Designing an antibody against a TIGR04076 family protein

The target, a TIGR04076 family protein: MKNDECTIYIMKGEKCINKFKKDMSGWSLTIATGRVFPCTCEQMVSHLLPALAFGSRKDITVKVVPDEENSVST

The starting antibody Fv, numbered sequentially along each chain: VH: EVQLVQSGAEVKKPGSSVKVSCKASGGSLRNYAISWVRQAPGQGLEWMGAIIPIPGITNYAQKFQGRVTITADESTSTAYMELSSLRSEDTAVYYCARDHIYIPEPDYWGQGTLVTVSS VL: NFMLTQPHSVSESPGKTVTISCTRSSGSIRSNAIQWYQQRPGSAPTTVIYEDDKRPSGVPDRFSGSIDSSSNSASLTISGLKTEDEADYYCQSYDSSARATIFGGGTKLTVL

This is the structural model for those sequences.
């Protein structure tokens, strides 16, 4: 069972401004210019805290999308 | 308009270290990523590493592991790249580049710093 | 670990269209986004395409990017070539297994 892949999209309105991808190599952050940085889970959470807190940015939402490769049919 | 101003050219002996600075005029390093890329004479671009100063994400190319240290000073809006144990093949122009984390605006690059390693 | 392979040089006449390829040696070209950089002689690089096919503000729409999964490659296409397009062009991606950014070897574009 491989549930180690997912993508978290940080949205401003309809536009994706950042994304975090979890794969077999760990977490990575894609910034608004398309550059990718490996990161730890702790760094990913720290980056997301303003959006997750609901009080910092009203126009920011978080979308979590499991990758198809992570699916194990039941 | 923001400029990235790098420190001046340096001539170094093999085995020594160099520390190149990259100052962003008129701004905080908050919300930016700083990358370091070098280019040997007549050669292509080679990525060395990068930093997101807040929350402190650093990443180094394997080739430079153990020889490169990238840091940032928030109070002076300056990033640094230090390369140790210099060899003649480290002769290159070293660039810093700044990307906004949240806004897909054009990247800004420093003017480049020529580091020459010769005996 | 993978490489991004570009032709060493390409040339074309003003007003025509050129395509510069960037082929990924292993793993899918779609695994991570492709950026394209332009470097004029004596200057620092600038981004002309990010995330496969998007243009930064100020980049003319005659620059376009695309991905071809069947050839495992990305392409930069420049239409309506102008003499100021004469430059070196680099593709760039992220290598998840190496946890590092990778540039292609670069392509010199000559506008005859």
């Amino acid at each position: 069972m491989k549930n180690d892949e997912c993508t978290i999209y940080i949205m401003k309105g309809e536009k994706c401004i950042n994304k975090f991808k979890k794969d077999m190599s760990g977490w990575s952050l894609t910034i608004a210019t398309g550059r990718v940085f490996p990161c730890t889970c702790e760094q990913m959470v720290s980056h997301l805290l303003p959006a997750l807190a609901f009080g910092s940015r009203k126009d920011i939402t978080v979308k979590v999308v499991p990758d198809e490769e992570n699916s194990v049919s039941t | 308009e923001v400029q990235l101003v790098q420190s001046g050219a340096e001539v170094k002996k093999p085995g020594s270290s160099v520390k190149v600075s990259c100052k962003a005029s008129g701004g905080s390093l908050r919300n930016y990523a700083i990358s370091w890329v070098r280019q040997a004479p007549g050669q292509g671009l080679e990525w060395m590493g990068a930093i997101i100063p807040i929350p402190g994400i650093t990443n180094y190319a394997q080739k430079f592991q153990g020889r490169v240290t990238i840091t940032a000073d928030e109070s002076t809006s300056t990033a640094y790249m230090e390369l140790s144990s210099l060899r003649s093949e480290d002769t290159a122009v070293y660039y810093c580049a700044r990307d906004h984390i949240y806004i897909p605006e054009p990247d800004y690059w420093g003017q480049g710093t020529l580091v020459t390693v010769s005996s | 670990n993978f490489m991004l392979t570009q032709p060493h040089s390409v040339s074309e006449s003003p007003g025509k269209t050129v395509t510069i390829s960037c082929t990924r040696s292993s793993g899918s070209i779609r695994s991570n986004a492709i950026q394209w950089y332009q470097q004029r002689p004596g200057s620092a690089p600038t981004t002309v395409i990010y995330e496969d096919d998007k243009r930064p503000s100020g980049v003319p729409d005659r620059f376009s990017g695309s991905i071809d999964s069947s050839s495992n490659s990305a392409s930069l296409t420049i239409s309506g070539l102008k003499t100021e397009d004469e430059a070196d062009y680099y593709c760039q991606s992220y290598d998840s297994s190496a946890r590092a950014t990778i540039f292609g070897g670069g392509t010199k574009l000559t506008v005859l």

All structures and outcomes here come from comparing computed predictions, not from measurements.

1. Against the target, the mutant with heavy Ile57Thr and heavy Asp99Ile is predicted to perform far worse than the starting design, which remains the current lead. Ile57, in CDR-H2, rests against target Cys39 and Gln43. Asp99, in CDR-H3, touches target Ile31 and Thr33 and forms a salt bridge with target Arg35. The mutant cannot be placed reliably. Losing the charge pair is a plausible cause, but either substitution could be responsible.

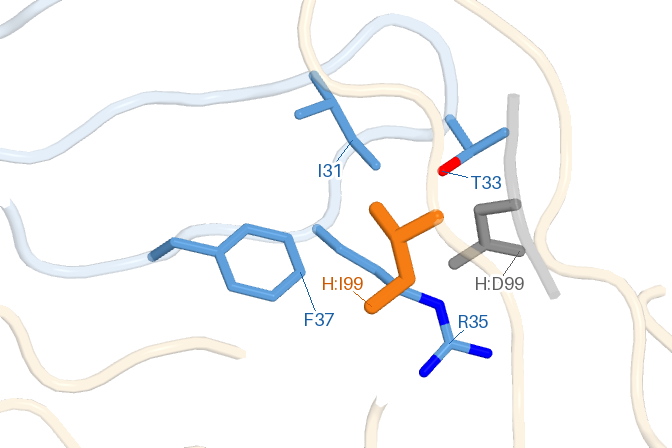
Heavy Asp99Ile laid onto the earlier pose, with the old side chain gray, the new one orange, and target Ile31, Thr33, Arg35 and Phe37 blue. Here and below, any dashes link polar atoms that lie close in one sampled model; the text follows the consensus of the predictions, so the two can differ.

2. Heavy His100Phe with heavy Asp107Thr pushes predicted binding downward. In the current lead's CDR-H3, His100 only grazes target Ile31, Ala32 and Thr33, while Asp107 offers target Arg35 another salt bridge. Threonine gives up that charge and phenylalanine adds nonpolar bulk, but without a trustworthy pose the cause stays open.

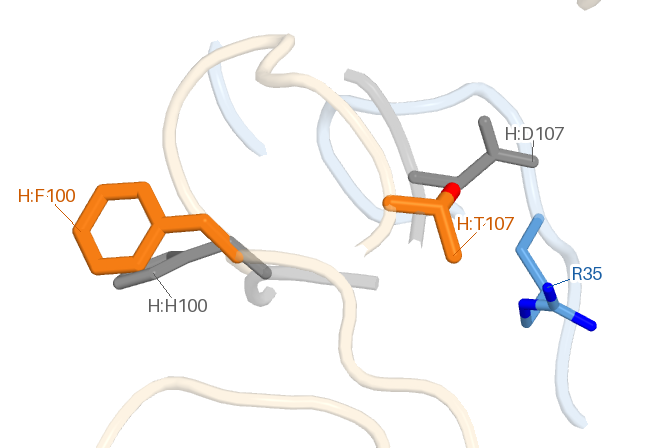
Heavy His100Phe and Asp107Thr, with target Arg35.

3. By the model's reckoning, the mutant with heavy Asn59Ile and heavy His100Ile is a far weaker binder than the current lead. Asn59, in CDR-H2, lies against target Pro38. Both substitutions swap a polar side chain for a branched hydrocarbon, and no convincing pose emerges to show which matters.

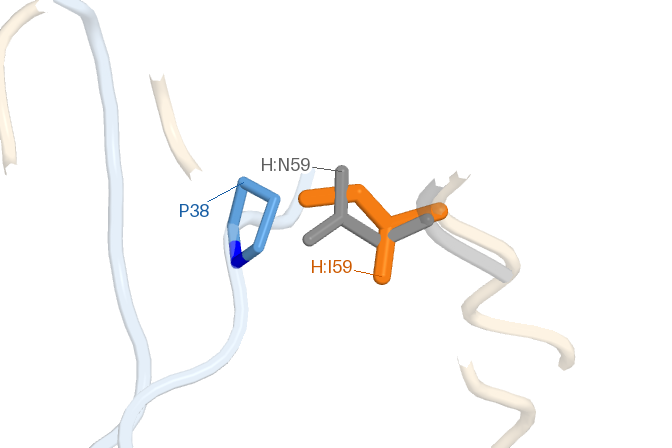
Heavy Asn59Ile, with target Pro38.

4. The mutant with heavy Ile57Lys and heavy Asp99Leu is expected to perform far worse than the current lead. Lysine brings a charge where isoleucine meets target Cys39 and Gln43, and leucine removes one beside target Arg35. Either could hurt, and the mutant's placement is uncertain.

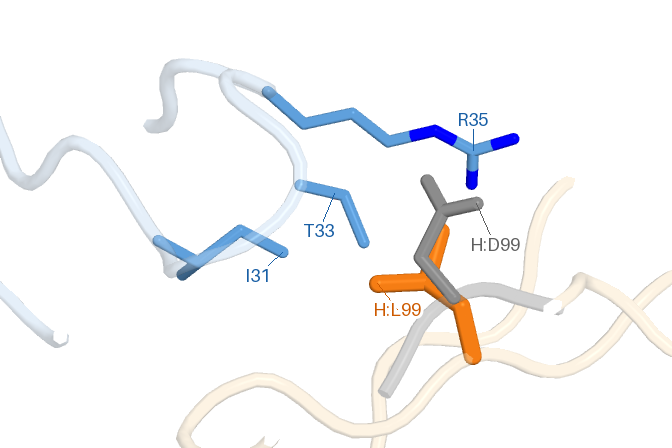
Heavy Asp99Leu, with target Ile31, Thr33 and Arg35.

5. Basically, heavy Asp99Phe with light Arg99Gln pushes modelled binding downward. Light Arg99, in CDR-L3, hydrogen-bonds to the backbone of target Ser25 and leans on target Pro38. The mutant has no dependable pose. Its setback fits a need for an acid at heavy 99, although the light substitution may contribute.

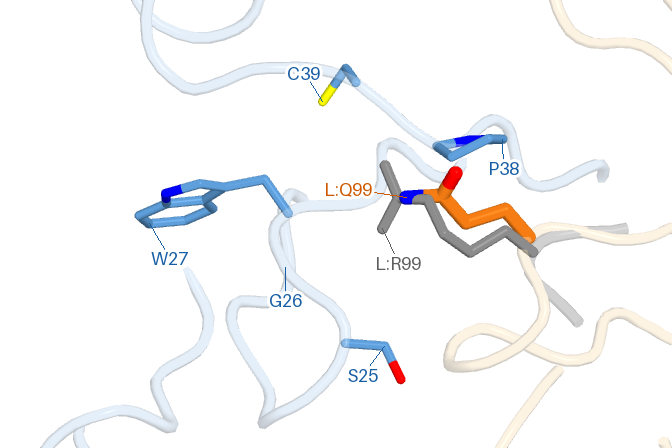
Light Arg99Gln laid onto the earlier pose, with target Ser25, Gly26, Trp27, Pro38 and Cys39.

6. The heavy Ile57Met mutant is predicted to be a stronger binder than the current lead, and takes its place. Methionine keeps the contacts with target Cys39 and Gln43 and also reaches target Leu29, so its longer, flexible, nonpolar chain probably fits this patch better. Heavy Asn59 gains a hydrogen bond to the backbone of target Pro38 and light Gln35 meets target Arg35, while heavy Gly56 loses its backbone hydrogen bond to target Gln43.

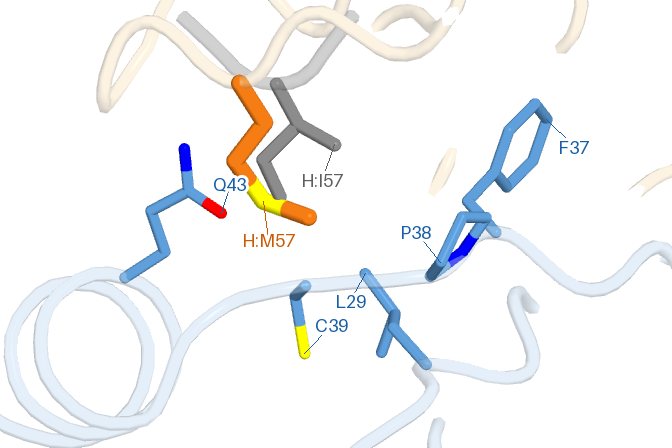
Heavy Ile57Met, with target Leu29, Phe37, Pro38, Cys39 and Gln43.

7. Against the target, heavy Asn59Glu with light Asn32Leu is computed to perform far worse than the current lead. Glutamate still touches target Pro38 but loses the hydrogen bond to its backbone, perhaps because a carboxylate cannot donate one as an amide can. Light 32, in CDR-L1, only brushes target Val36 before and after, and light Gln35 parts from target Arg35. The contacts point toward heavy 59, without isolating it.

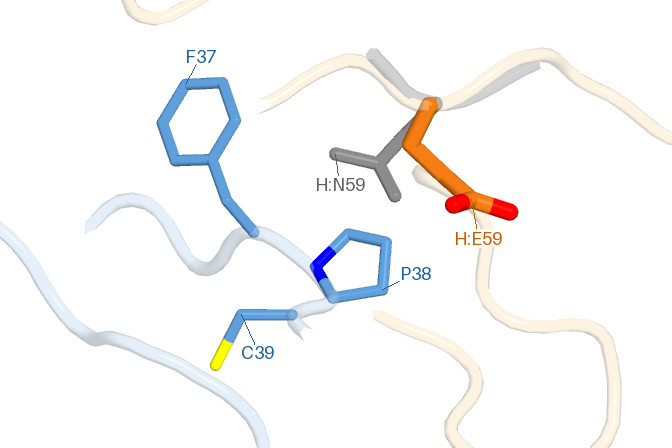
Heavy Asn59Glu, with target Phe37, Pro38 and Cys39.

8. Heavy Ser35Asp with light Tyr50Ile lowers predicted binding. Ser35, in CDR-H1, hardly reaches target Phe37, whereas aspartate forms a salt bridge with target Arg35. In the light framework, isoleucine loses the tyrosine's contact with target Thr33. The pose shifts as well: among other changes, target Phe37 trades heavy Ala33 for heavy Met57, and heavy Asp99 leaves target Ile31. The added salt bridge does not make this pair a net gain.

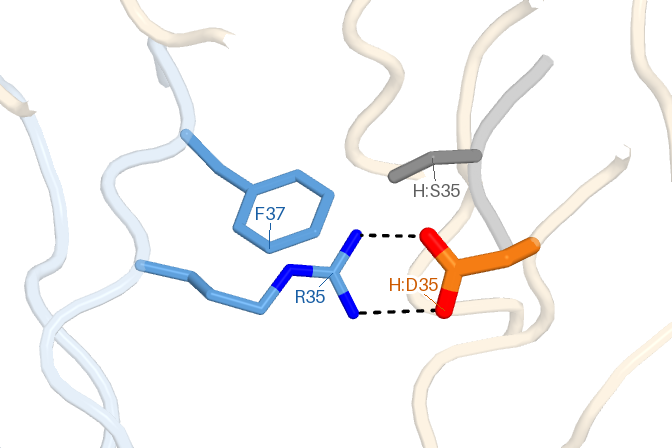
Heavy Ser35Asp, with target Arg35 and Phe37.

9. By the model's reckoning, the heavy His100Trp mutant is a far weaker binder than the current lead. Histidine skims target Ile31, Ala32 and Thr33, and tryptophan skims only Ile31, which does not explain so large a drop. The bigger ring may disturb the shape of CDR-H3.

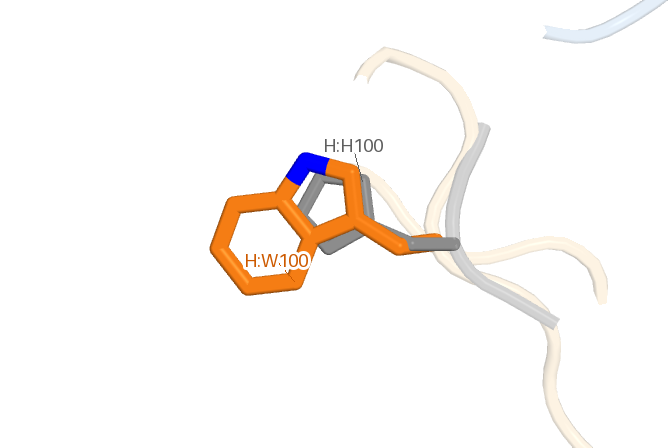
Heavy His100Trp, with no target residue close enough to draw.

10. The heavy Asp99Glu mutant is predicted to perform better than the current lead, and replaces it, carrying Met57 along. Like aspartate, glutamate touches target Ile31, hydrogen-bonds to target Thr33 and pairs with target Arg35, but it is a carbon longer, and the pose shifts. Heavy Met57 gains target Phe37 and His47, and heavy Asn59 moves its hydrogen bond from the backbone of target Pro38 to that of Val36. Target Arg35 loses its salt bridge with heavy Asp107 and its contact with light Gln35. The extra reach may let CDR-H2 settle more snugly while heavy 99 keeps its grip.

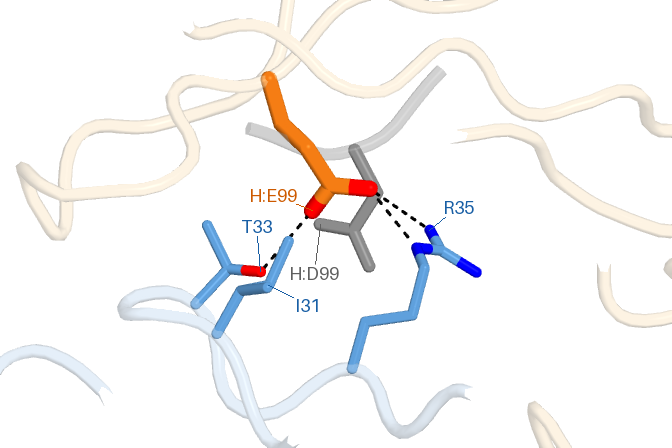
Heavy Asp99Glu, with target Ile31, Thr33 and Arg35.

11. Basically, heavy Asp107Thr moves predicted binding nowhere, and is not kept. In the shifted pose, Asp107 has no lasting target contact, and neither does threonine, so the charge seems dispensable here. Elsewhere, heavy Ala50 meets target Arg35 and heavy Tyr102 loses a hydrogen bond to the backbone of target Ala51.

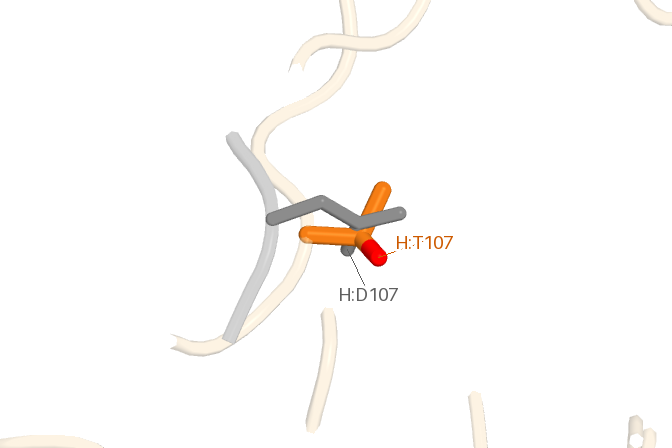
Heavy Asp107Thr, with no target residue near enough to show.

12. The light Lys54Arg mutant is modelled as about as good a binder as the current lead, which stays. Lys54, in CDR-L2, sits near the like charge of target Lys15. Arginine, also positive, makes no persistent contact. Neither that change nor a new hydrogen bond from heavy Ser35 to target Arg35 brings an evident benefit.

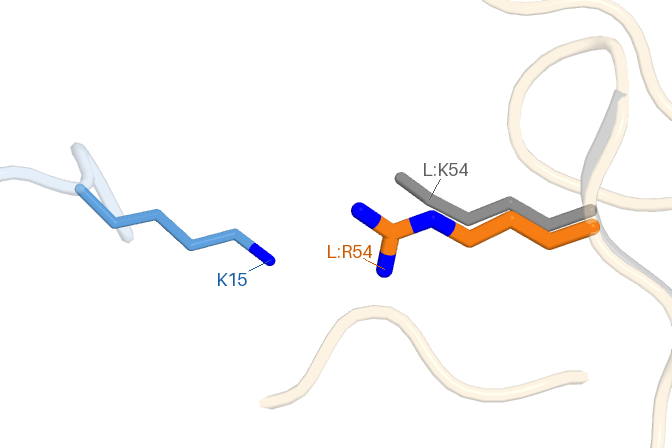
Light Lys54Arg, with target Lys15.

13. Against the target, the mutant with heavy Pro55Thr and heavy Ile101Leu is predicted to perform better, and becomes the current lead. In CDR-H2, proline touches target Ser46, while threonine also reaches neighbouring His47 on the same helix. In CDR-H3, leucine preserves isoleucine's contact with target Ile31 and its main-chain hydrogen bonds to target Asn18 and Ala32. Heavy Ile54 gains target Pro50 and heavy Ala50 gains target Arg35, while hydrogen bonds from heavy Tyr102 to target Ala51 and light Tyr94 to target Arg35 disappear. Broader coverage of the helix may help, but neither substitution can be credited alone.

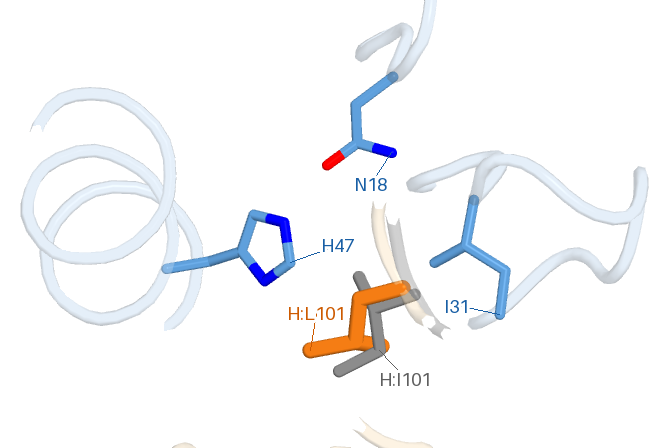
Heavy Ile101Leu, with target Asn18, Ile31 and His47.

14. Heavy Asn31Arg with heavy Ile103Val leaves expected binding about where it is, and neither is carried forward. In CDR-H1, arginine lies against target Phe54, which asparagine only grazes. In CDR-H3, the smaller valine keeps isoleucine's contact with the same ring. The effects may each be small, or may cancel.

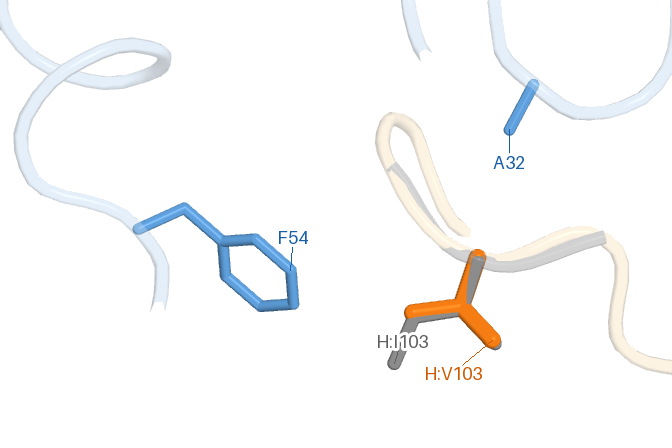
Heavy Ile103Val, with target Ala32 and Phe54.

15. By the model's reckoning, the light Tyr94Glu mutant binds about as well as the current lead, and is set aside. Both side chains touch target Gly34 and Arg35 from CDR-L3, and glutamate adds a salt bridge to the arginine. Target Arg35 also gains a hydrogen bond with heavy Ser35 but loses heavy Ala50, and light Arg99 loses its hydrogen bond to target Ser28. With heavy Glu99 already present, another acid may have little to add.

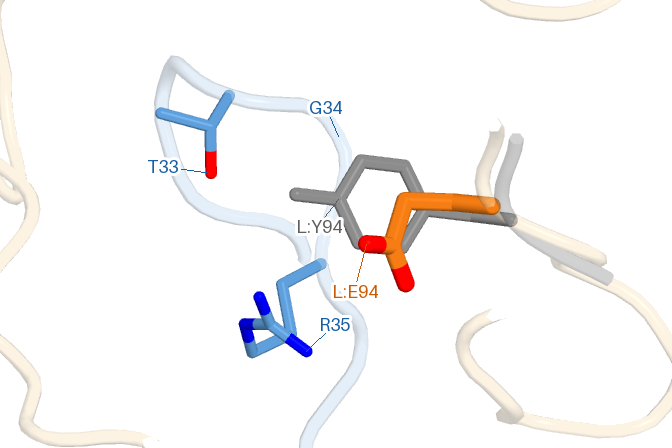
Light Tyr94Glu, with target Thr33, Gly34 and Arg35.

16. The heavy Ser35Thr mutant is computed to perform worse than the current lead. Serine scarcely meets target Arg35, whereas threonine presses against it and forms a hydrogen bond. Heavy Glu99, however, loses contact with target Ile31. The added methyl group may crowd this site, and the earlier aspartate, also larger than serine, accompanies the same loss at heavy 99.

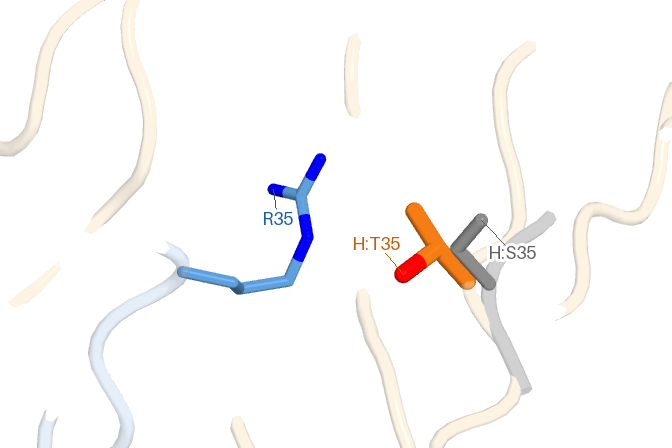
Heavy Ser35Thr, with target Arg35.

17. Heavy Thr55Ser pushes predicted binding downward. Serine still touches target Ser46 and His47, and heavy Gly56 even regains its backbone hydrogen bond to target Gln43, so the contacts do not account for the decline. Threonine's methyl group may fill space or steady the loop.

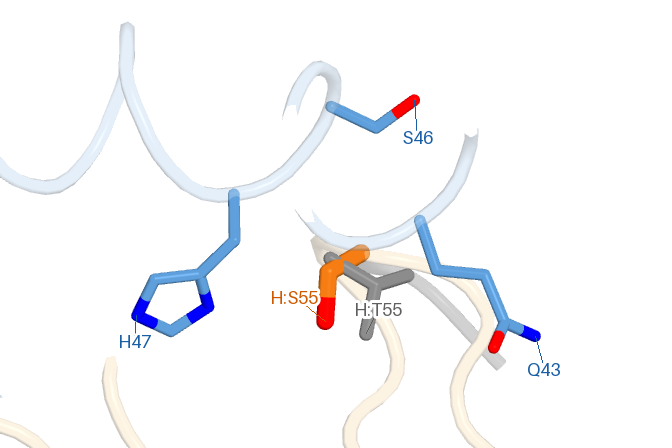
Heavy Thr55Ser, with target Gln43, Ser46 and His47.

18. The mutant with heavy Ala50Leu and heavy Glu99Tyr is predicted to be a far weaker binder than the current lead. Ala50, in CDR-H2, fits against target Arg35 and Phe37, and Glu99 pairs with that same arginine. The mutant finds no credible pose. Added bulk, lost charge or both could be to blame.

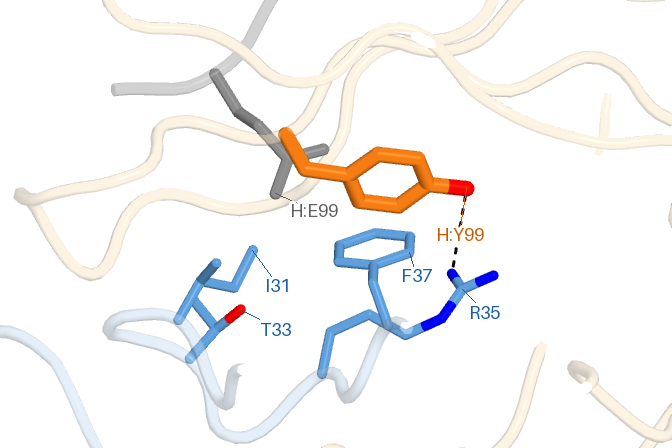
Heavy Glu99Tyr, with target Ile31, Thr33, Arg35 and Phe37.

The best design overall carries heavy Pro55Thr, Ile57Met, Asp99Glu and Ile101Leu. It has a confidently modelled interface and is predicted to bind far better than the start.

Its sequence: VH: EVQLVQSGAEVKKPGSSVKVSCKASGGSLRNYAISWVRQAPGQGLEWMGAIIPITGMTNYAQKFQGRVTITADESTSTAYMELSSLRSEDTAVYYCAREHLYIPEPDYWGQGTLVTVSS VL: NFMLTQPHSVSESPGKTVTISCTRSSGSIRSNAIQWYQQRPGSAPTTVIYEDDKRPSGVPDRFSGSIDSSSNSASLTISGLKTEDEADYYCQSYDSSARATIFGGGTKLTVL

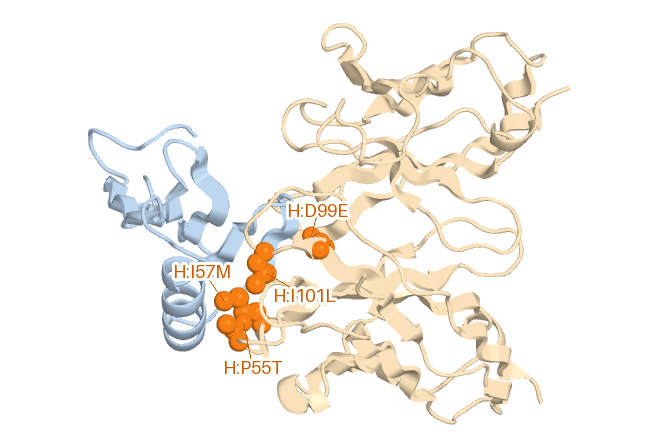
The whole final complex, with the target pale blue, the binder pale orange and the side chains that differ from the start as orange spheres.

The predictions favor a binder organized around target Arg35. Heavy 99 does best with an acid, glutamate ahead of aspartate. Every mutant lacking that acid fares worse, although each has a second substitution. Small residues at heavy 35 and 50 appear to suit the space nearby, and additional acids show no benefit.

Along CDR-H2, they favor flexible, nonpolar methionine at heavy 57 to span target Leu29, Phe37, Cys39, Gln43 and His47, threonine over serine at heavy 55 against the helix, and probably a hydrogen-bonding asparagine at heavy 59. In CDR-H3, heavy Leu101 holds target Asn18 and Ala32 through its backbone, while heavy His100, Tyr102 and Ile103 gather around target Phe54. Light Tyr94 and Thr101 flank target Arg35, and light Arg99 pairs with target Asp23.

The changes to avoid, on these predictions, are uncharged residues at heavy 99, tryptophan at heavy 100, and extra bulk beside target Arg35, even when it brings a new hydrogen bond.